Changing a nanobody against an Ideonella SH3 domain-containing protein

The starting design is a 113-residue nanobody, modelled with all three CDR loops against an SH3 domain-containing protein from Ideonella sp. All structures and outcomes here are computed, so every statement about binding is a prediction rather than a measurement.

Target sequence: MRKPLTASVLFWVIATLQPAHAAEPDTLTAYEAQLRAGPSADYPAVSLVPAGAKIAVQGCLGDFTWCDIVAEAGRGWLEADNITRSRDGAVVTVRRFGASMGIGTVEFDLLSYWEQHYSDQPWYEERARWARLPWVNRQHWPQFPGQPPIHPQPPPPPPPPKQPAQPLMPKPPRP

Starting nanobody: QVQLQESGGGLVQAGGSLRLSCAASGNTDRIFRIGWYRQAPGKEREFVAAITSSGRTNYADSVKGRFTISRDNAKNTVYLQMNSLKPEDTAVYYCASNYKQYWGQGTQVTVSS

Here is the predicted structure of the unmutated complex.
Amino acid sequence: MRKPLTASVLFWVIATLQPAHAAEPDTLTAYEAQLRAGPSADYPAVSLVPAGAKIAVQGCLGDFTWCDIVAEAGRGWLEADNITRSRDGAVVTVRRFGASMGIGTVEFDLLSYWEQHYSDQPWYEERARWARLPWVNRQHWPQFPGQPPIHPQPPPPPPPPKQPAQPLMPKPPRP
Amino acid sequence: QVQLQESGGGLVQAGGSLRLSCAASGNTDRIFRIGWYRQAPGKEREFVAAITSSGRTNYADSVKGRFTISRDNAKNTVYLQMNSLKPEDTAVYYCASNYKQYWGQGTQVTVSS
């Protein structure tokens, strides 16, 4: 009686996923700032984010000047100079190193962004007026910073929400 | 990359209670806030309650003192305890992460008089 030759093909399923990869380092704010409802200080203020706050970057403009972020305090835009990670034992900014960090680029469209995140804000009712401003929704492509539009002008400020006065904090020096 | 699943909706008499659950999965280490919203037929979706990762809570005025939001960090689940329910609390209840970034599918709450 011949037993079948069982070549036990030991099927090596490498079940260990090798994240070659530590978890991403924490992303932190460098200084206290207002989140903005768009990628400029001329957009409405959303909420105050303290220095050292943990944040999640959703994406940055193509020139890496401003980034869309989530924090405990809110959803909105911060200057990329305020957004830091640890890299090789040094603190670096998204403004300078965002592309090499693998942070994707996004475009800002006011009507869709405000509808998704800000439909309960008092300035939401002004979205059509904001969307018609010639500098709103301008793309920031990685060409060269600062080709200014001819005579850019901020919108008239909406009435501010009632908020406690915030201390003025200087921006940190650029690295 | 975050999935949210609501549960615990149903039919209840006025003055009764329900507890809703919002279970989060996926990239849950990036969730800074879970909020509950509700939408009654023919009305706009409105804020109900929220809890942050540090445990701060806030409530709509219409539910203060009746509803309590809480979080179980080990289960990545947020609860909405709804007491003293009124017929005007009848709605589809949604949970959302990070200021409306990701939404659940909703759960129906019906309060009979």
């Amino acid at each position: 009686m011949r037993k079948p030759l069982t070549a036990s093909v030991l099927f090596w399923v490498i079940a260990t996923l090798q994240p070659a990869h530590a978890a991403e380092p924490d992303t932190l704010t460098a200084y206290e700032a207002q989140l903005r409802a768009g990628p400029s200080a001329d957009y409405p203020a959303v909420s105050l984010v303290p220095a050292g706050a943990k944040i999640a970057v959703q994406g940055c403009l193509g020139d890496f000047t401003w980034c869309d972020i989530v924090a405990e305090a809110g959803r909105g835009w911060l200057e990329a100079d305020n957004i830091t990670r640890s890299r090789d034992g040094a603190v670096v900014t998204v403004r300078r190193f965002g592309a090499s960090m693998g942070i994707g680029t996004v475009e800002f469209d006011l009507l869709s962004y405000w509808e998704q995140h800000y439909s309960d804000q008092p300035w939401y009712e002004e979205r059509a007026r904001w969307a018609r401003l010639p500098w709103v929704n301008r793309q920031h492509w990685p060409q060269f910073p600062g080709q200014p539009p001819i005579h850019p002008q901020p919108p008239p400020p909406p009435p501010p929400p009632k908020q406690p006065a915030q201390p003025l904090m200087p921006k940190p020096p650029r690295p | 990359q975050v999935q949210l699943q609501e549960s615990g909706g149903g039919l209840v008499q006025a003055g009764g209670s329900l507890r809703l659950s919002c279970a989060a999965s996926g990239n849950t280490d990036r969730i800074f806030r879970i909020g509950w919203y509700r939408q009654a037929p023919g009305k706009e979706r409105e804020f109900v309650a929220a809890i942050t990762s540090s445990g701060r809570t806030n409530y709509a005025d219409s539910v203060k003192g009746r509803f309590t939001i809480s979080r179980d960090n080990a289960k990545n689940t947020v609860y909405l305890q709804m007491n003293s329910l009124k017929p005007e609390d009848t709605a589809v209840y949604y949970c959302a992460s990070n200021y409306k970034q990701y939404w659940g599918q909703g759960t129906q709450v019906t309060v009979s008089s």

Residues are numbered sequentially along each chain, not by an antibody scheme. In CDR1, F32 rests on target K54, I55, V70, A71 and E72. In CDR2, T52 and S54 hydrogen-bond to target E72. In CDR3, N98 touches target V70, while Y99 lies along target E72 to R75, hydrogen-bonding to the E72 backbone and, through its own backbone, to H117. Binder K100 forms a hydrogen bond with target S119 and a salt bridge with D120, and binder Q101 hydrogen-bonds to target Q58.

Each design is made from, and compared with, the best one so far, called the baseline.

1. Q: What does Y99W in CDR3 do? A: It scores above the starting design and becomes the baseline. Tryptophan gives up the tyrosine's contacts with target E72, but still covers A73, G74 and R75 and keeps the backbone hydrogen bond to H117. Alanine and glycine leave the target strand exposed, which plausibly suits a broader ring.

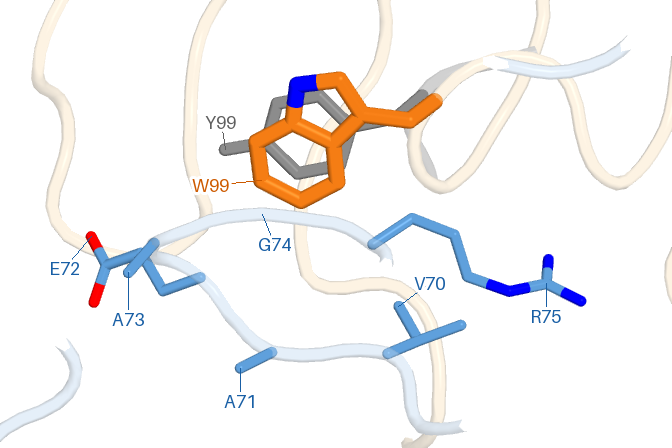
Y99W beside target V70 to R75, with the old side chain gray, the new one orange and target residues blue. The close-ups each come from a single predicted structure, whose polar contacts are dashed; only those that persist from model to model count as bonds in the text.

2. Q: How does Q101I in CDR3 fare? A: The modelled interface deteriorates sharply, and the change is dropped. Glutamine hydrogen-bonds to target Q58, which an isoleucine side chain cannot do. The variant has no reliable placement on the target, so a need for polarity here is only an inference.

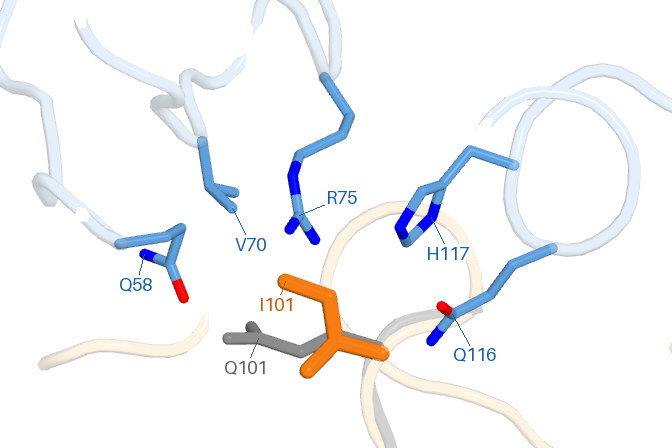
Q101I laid onto the earlier pose, near target Q58, V70, R75, Q116 and H117.

3. Q: What follows from D29S in CDR1? A: It scores level with the baseline and is not kept. Aspartate and serine both just graze target K54, although the binder's position shifts. The negative charge seems to contribute little at this edge of the site.

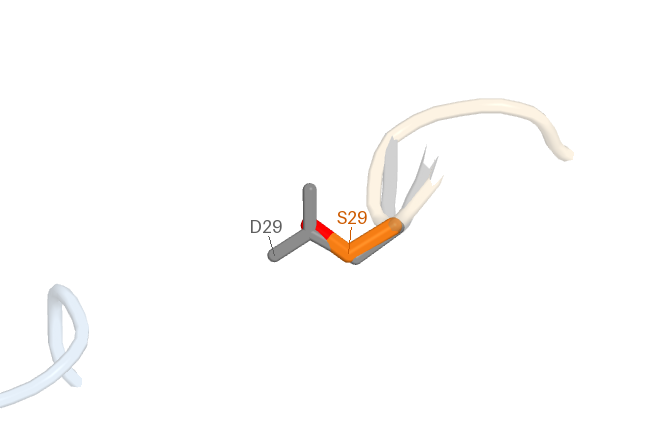
D29S with the old binder laid onto the new pose and no target residue close enough to draw.

4. Q: What happens with N98S in CDR3? A: It scores far below the baseline, so asparagine stays. N98 sits against target V70, whereas the serine variant cannot be placed with confidence. The shorter side chain may leave a gap or support the loop less well.

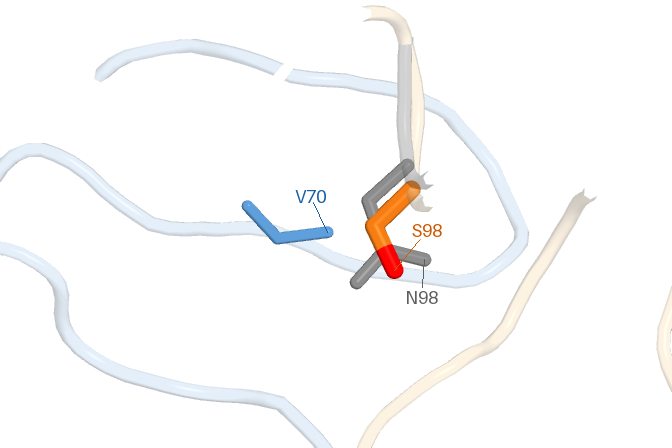
N98S beside target V70.

5. Q: What is the effect of F32M in CDR1? A: The modelled interface improves, giving a new baseline. Methionine keeps the phenylalanine's contacts with target K54, I55 and V70 to E72, but not one with A56. As the binder shifts, its R30 trades a salt bridge with target E24 for a hydrogen bond to the V57 backbone, and S53 replaces T52 in bonding to target E72. The gain may come from this rearrangement, which a flexible side chain could permit.

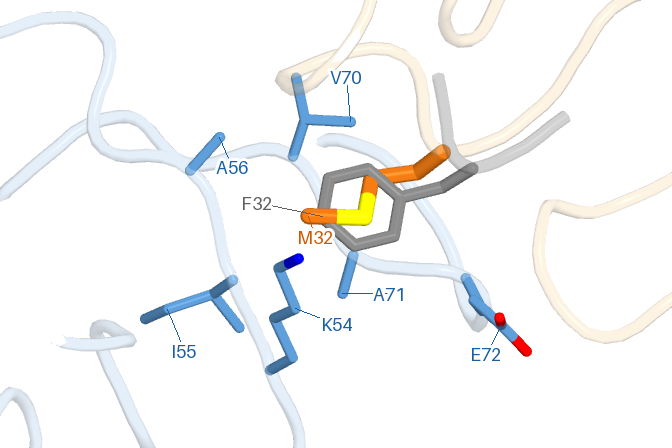
F32M among target K54 to A56 and V70 to E72.

6. Q: How does K100Y in CDR3 compare? A: This design scores well below the baseline and is discarded. Lysine bonds to target S119 and pairs with the negative D120. Tyrosine cannot form that salt bridge, a likely reason why no dependable pose emerges.

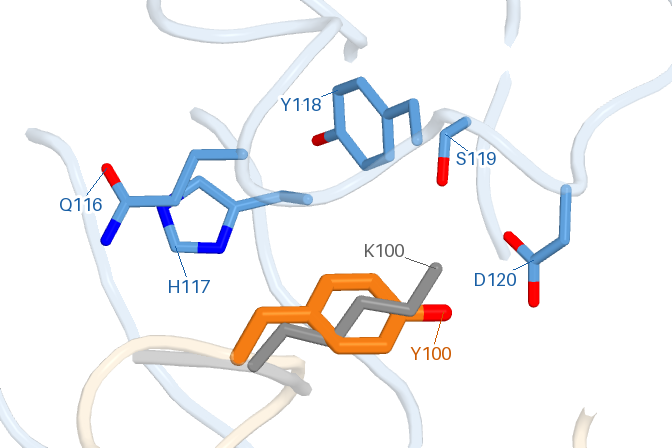
K100Y laid onto the earlier pose, beside target Q116 to D120.

7. Q: What does R56Y in CDR2 bring? A: The modelled interface is about as good as before, and the baseline stands. Arginine only brushes target E72, while tyrosine lies against M169 and P170 in the target's proline-rich tail. Aromatic rings often suit proline, but this contact brings no evident gain, perhaps because such tails tend to be mobile.

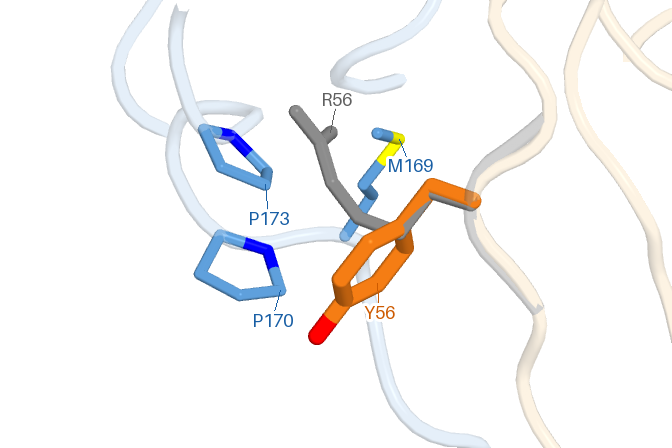
R56Y near target M169, P170 and P173, with the old binder laid onto the new pose.

8. Q: Where does M32L in CDR1 land? A: It scores below the baseline, and methionine is retained. Leucine still meets target K54, I55, V70 and A71 but loses E72. Binder T52 regains its hydrogen bond to E72, while K100 loses its bond to target S119. A shorter, branched side chain may span this patch less well, despite being similarly nonpolar.

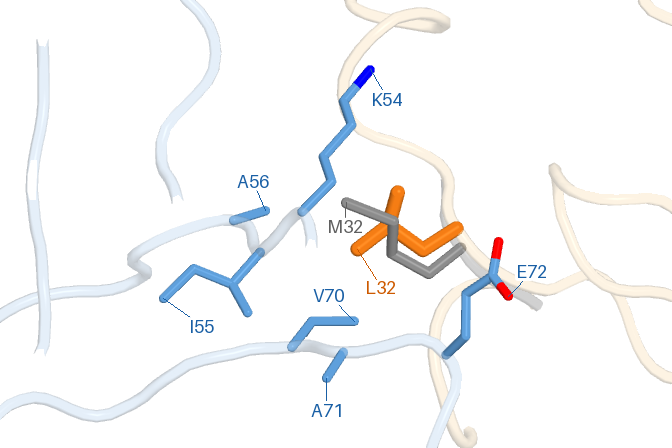
M32L among target K54 to A56 and V70 to E72.

9. Q: What comes of N98F/W99N in CDR3? A: The modelled interface deteriorates severely, and neither change is kept. A bulky ring replaces the asparagine on target V70, and a small amide replaces the tryptophan covering A73 to R75. No trustworthy pose results. Crowding at one position or lost coverage at the other could be responsible, and this design cannot separate them.

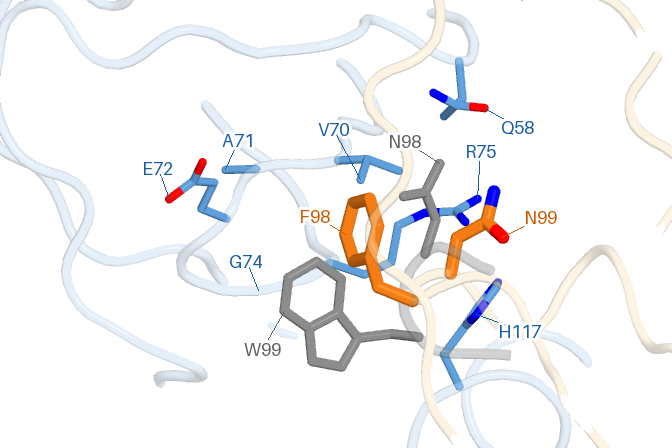
N98F/W99N laid onto the earlier pose, near target Q58, V70 to E72, G74, R75 and H117.

10. Q: What does Q101D in CDR3 do? A: It scores above the baseline and takes its place. The hydrogen bond to target Q58 gives way to a salt bridge with R75, and the backbones of binder D101 and K100 both gain hydrogen bonds to target Q116. A short acidic side chain complements the arginine and probably helps seat the loop by the target's helix.

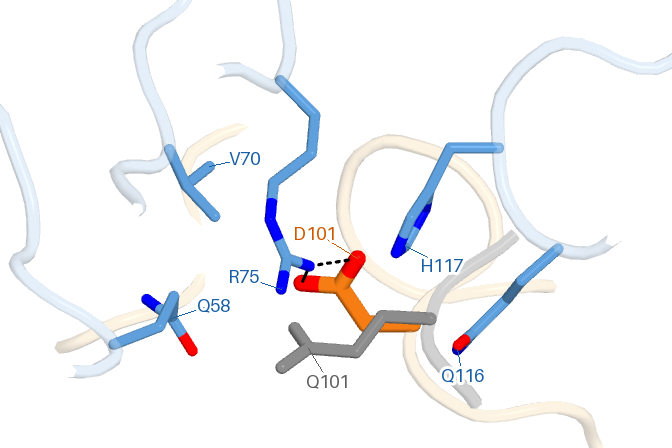
Q101D near target Q58, V70, R75, Q116 and H117.

11. Q: How does T52N in CDR2 turn out? A: The modelled interface deteriorates, so threonine remains. In this baseline T52 both touches and hydrogen-bonds to target E72. Asparagine keeps the touch without the bond, and the binder shifts. Its amide can donate hydrogen bonds, but seems less well placed than threonine's hydroxyl.

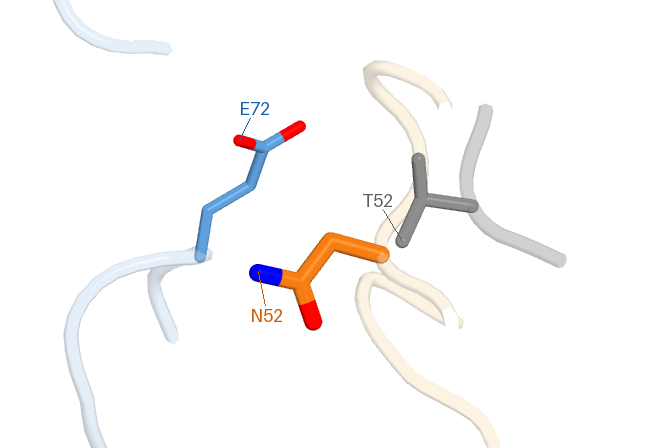
T52N beside target E72.

12. Q: What is the result of D101Y in CDR3? A: It scores far below the baseline and is set aside. Tyrosine removes the charge that pairs with target R75 and adds bulk where the binder's backbone meets Q116. The complex can no longer be modelled confidently. Together with the isoleucine result, this suggests that the position favors a compact polar side chain.

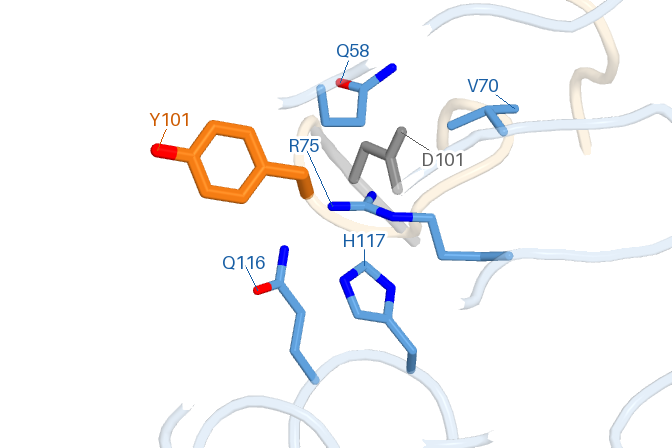
D101Y laid onto the earlier pose, near target Q58, V70, R75, Q116 and H117.

13. Q: What follows from R33T in CDR1? A: The modelled interface deteriorates greatly, and arginine stays. R33 has no consistent contact with the target, yet the threonine variant lacks a credible pose. The contacts do not explain this. Arginine might support the neighboring loops or supply a useful charge.

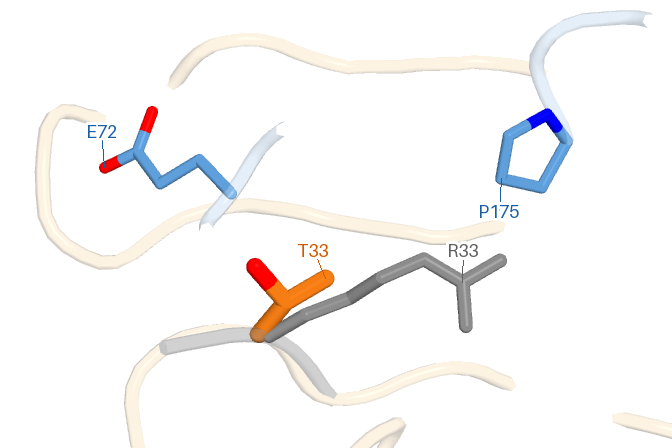
R33T laid onto the earlier pose, with target E72 and P175.

14. Q: How does W99Y in CDR3 fare? A: It scores far below the baseline and is not adopted. Tryptophan now hydrogen-bonds to the backbone of target A71, besides covering A73 to R75 and bonding through its backbone to H117. With tyrosine, the placement is uncertain. Since the starting design accommodates tyrosine, the intervening changes may have made the interface more dependent on tryptophan.

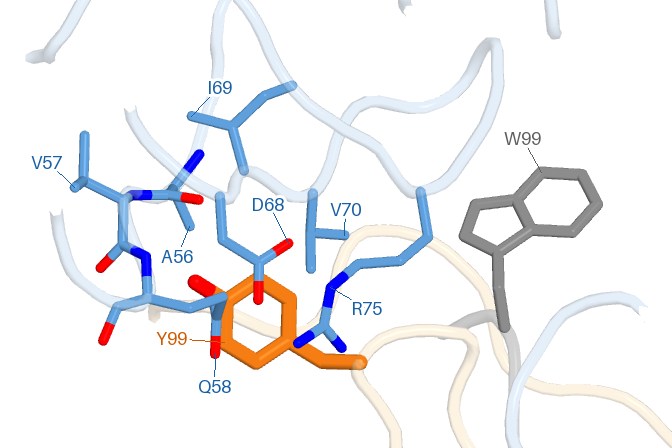
W99Y laid onto the earlier pose, near target A56 to Q58, D68 to V70 and R75.

15. Q: What happens with R33Y/N98F, in CDR1 and CDR3? A: The pair scores far below the baseline, and both are dropped. Rings replace an arginine with no lasting target contact and the asparagine against target V70, leaving no convincing pose. Other substitutions at each position also fare badly, so either change could be the cause.

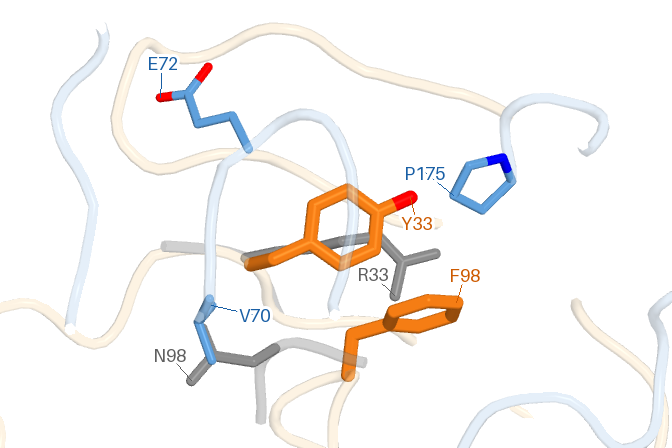
R33Y/N98F laid onto the earlier pose, with target V70, E72 and P175.

16. Q: What is the effect of R30H/M32F in CDR1? A: The modelled interface improves, and both changes are kept. Histidine retains the arginine's contact with target A56 but loses its hydrogen bond to the V57 backbone. Phenylalanine covers the same residues as methionine does in this baseline, K54 to A56 and V70 to E72. The binder shifts, and its S54 loses a backbone hydrogen bond to target E72. These contacts do not explain the gain, and neither change can take the credit alone. Methionine scores above phenylalanine earlier, so the preference may depend on the surrounding residues.

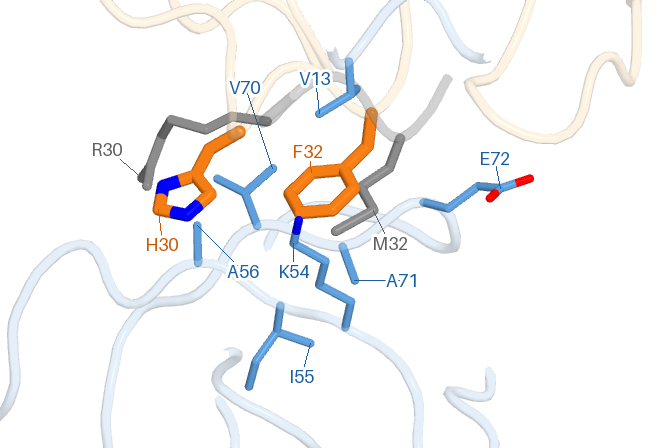
R30H/M32F near target V13, K54 to A56 and V70 to E72.

This last design is the best overall. It differs from the start by R30H/Y99W/Q101D and scores far above it, with a confidently predicted interface.

Final nanobody: QVQLQESGGGLVQAGGSLRLSCAASGNTDHIFRIGWYRQAPGKEREFVAAITSSGRTNYADSVKGRFTISRDNAKNTVYLQMNSLKPEDTAVYYCASNWKDYWGQGTQVTVSS

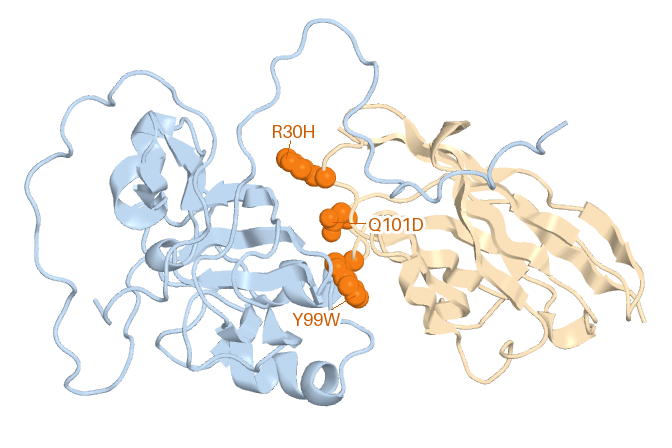
The final complex, with the target pale blue, the binder pale orange and side chains that differ from the start as orange spheres.

What does this target want from a binder? The predictions favor a CDR3 with asparagine at 98 against target V70, and tryptophan at 99 over A73 to R75, bonded to the A71 backbone. Next comes a pair of complementary charges, lysine at 100 for target D120 and aspartate at 101 for target R75. Backbone hydrogen bonds from this loop to target Q116 and H117 complete the fit.

In CDR1, they favor phenylalanine or methionine at 32, depending on context, to span target K54 to A56 and V70 to E72. Histidine at 30 lies against target A56, though it is tested only together with phenylalanine at 32. In CDR2, the hydroxyl-bearing T52, S53 and S54 hydrogen-bond to target E72. Binder R56 also forms a salt bridge with E72 in the final model, but positions 29 and 56 each tolerate the one substitution tried.

The predictions argue against leucine at 32, asparagine at 52, serine at 98, a smaller side chain at 99, tyrosine at 100, and isoleucine or tyrosine at 101. They also favor leaving R33 in place, even though it makes no steady contact with the target.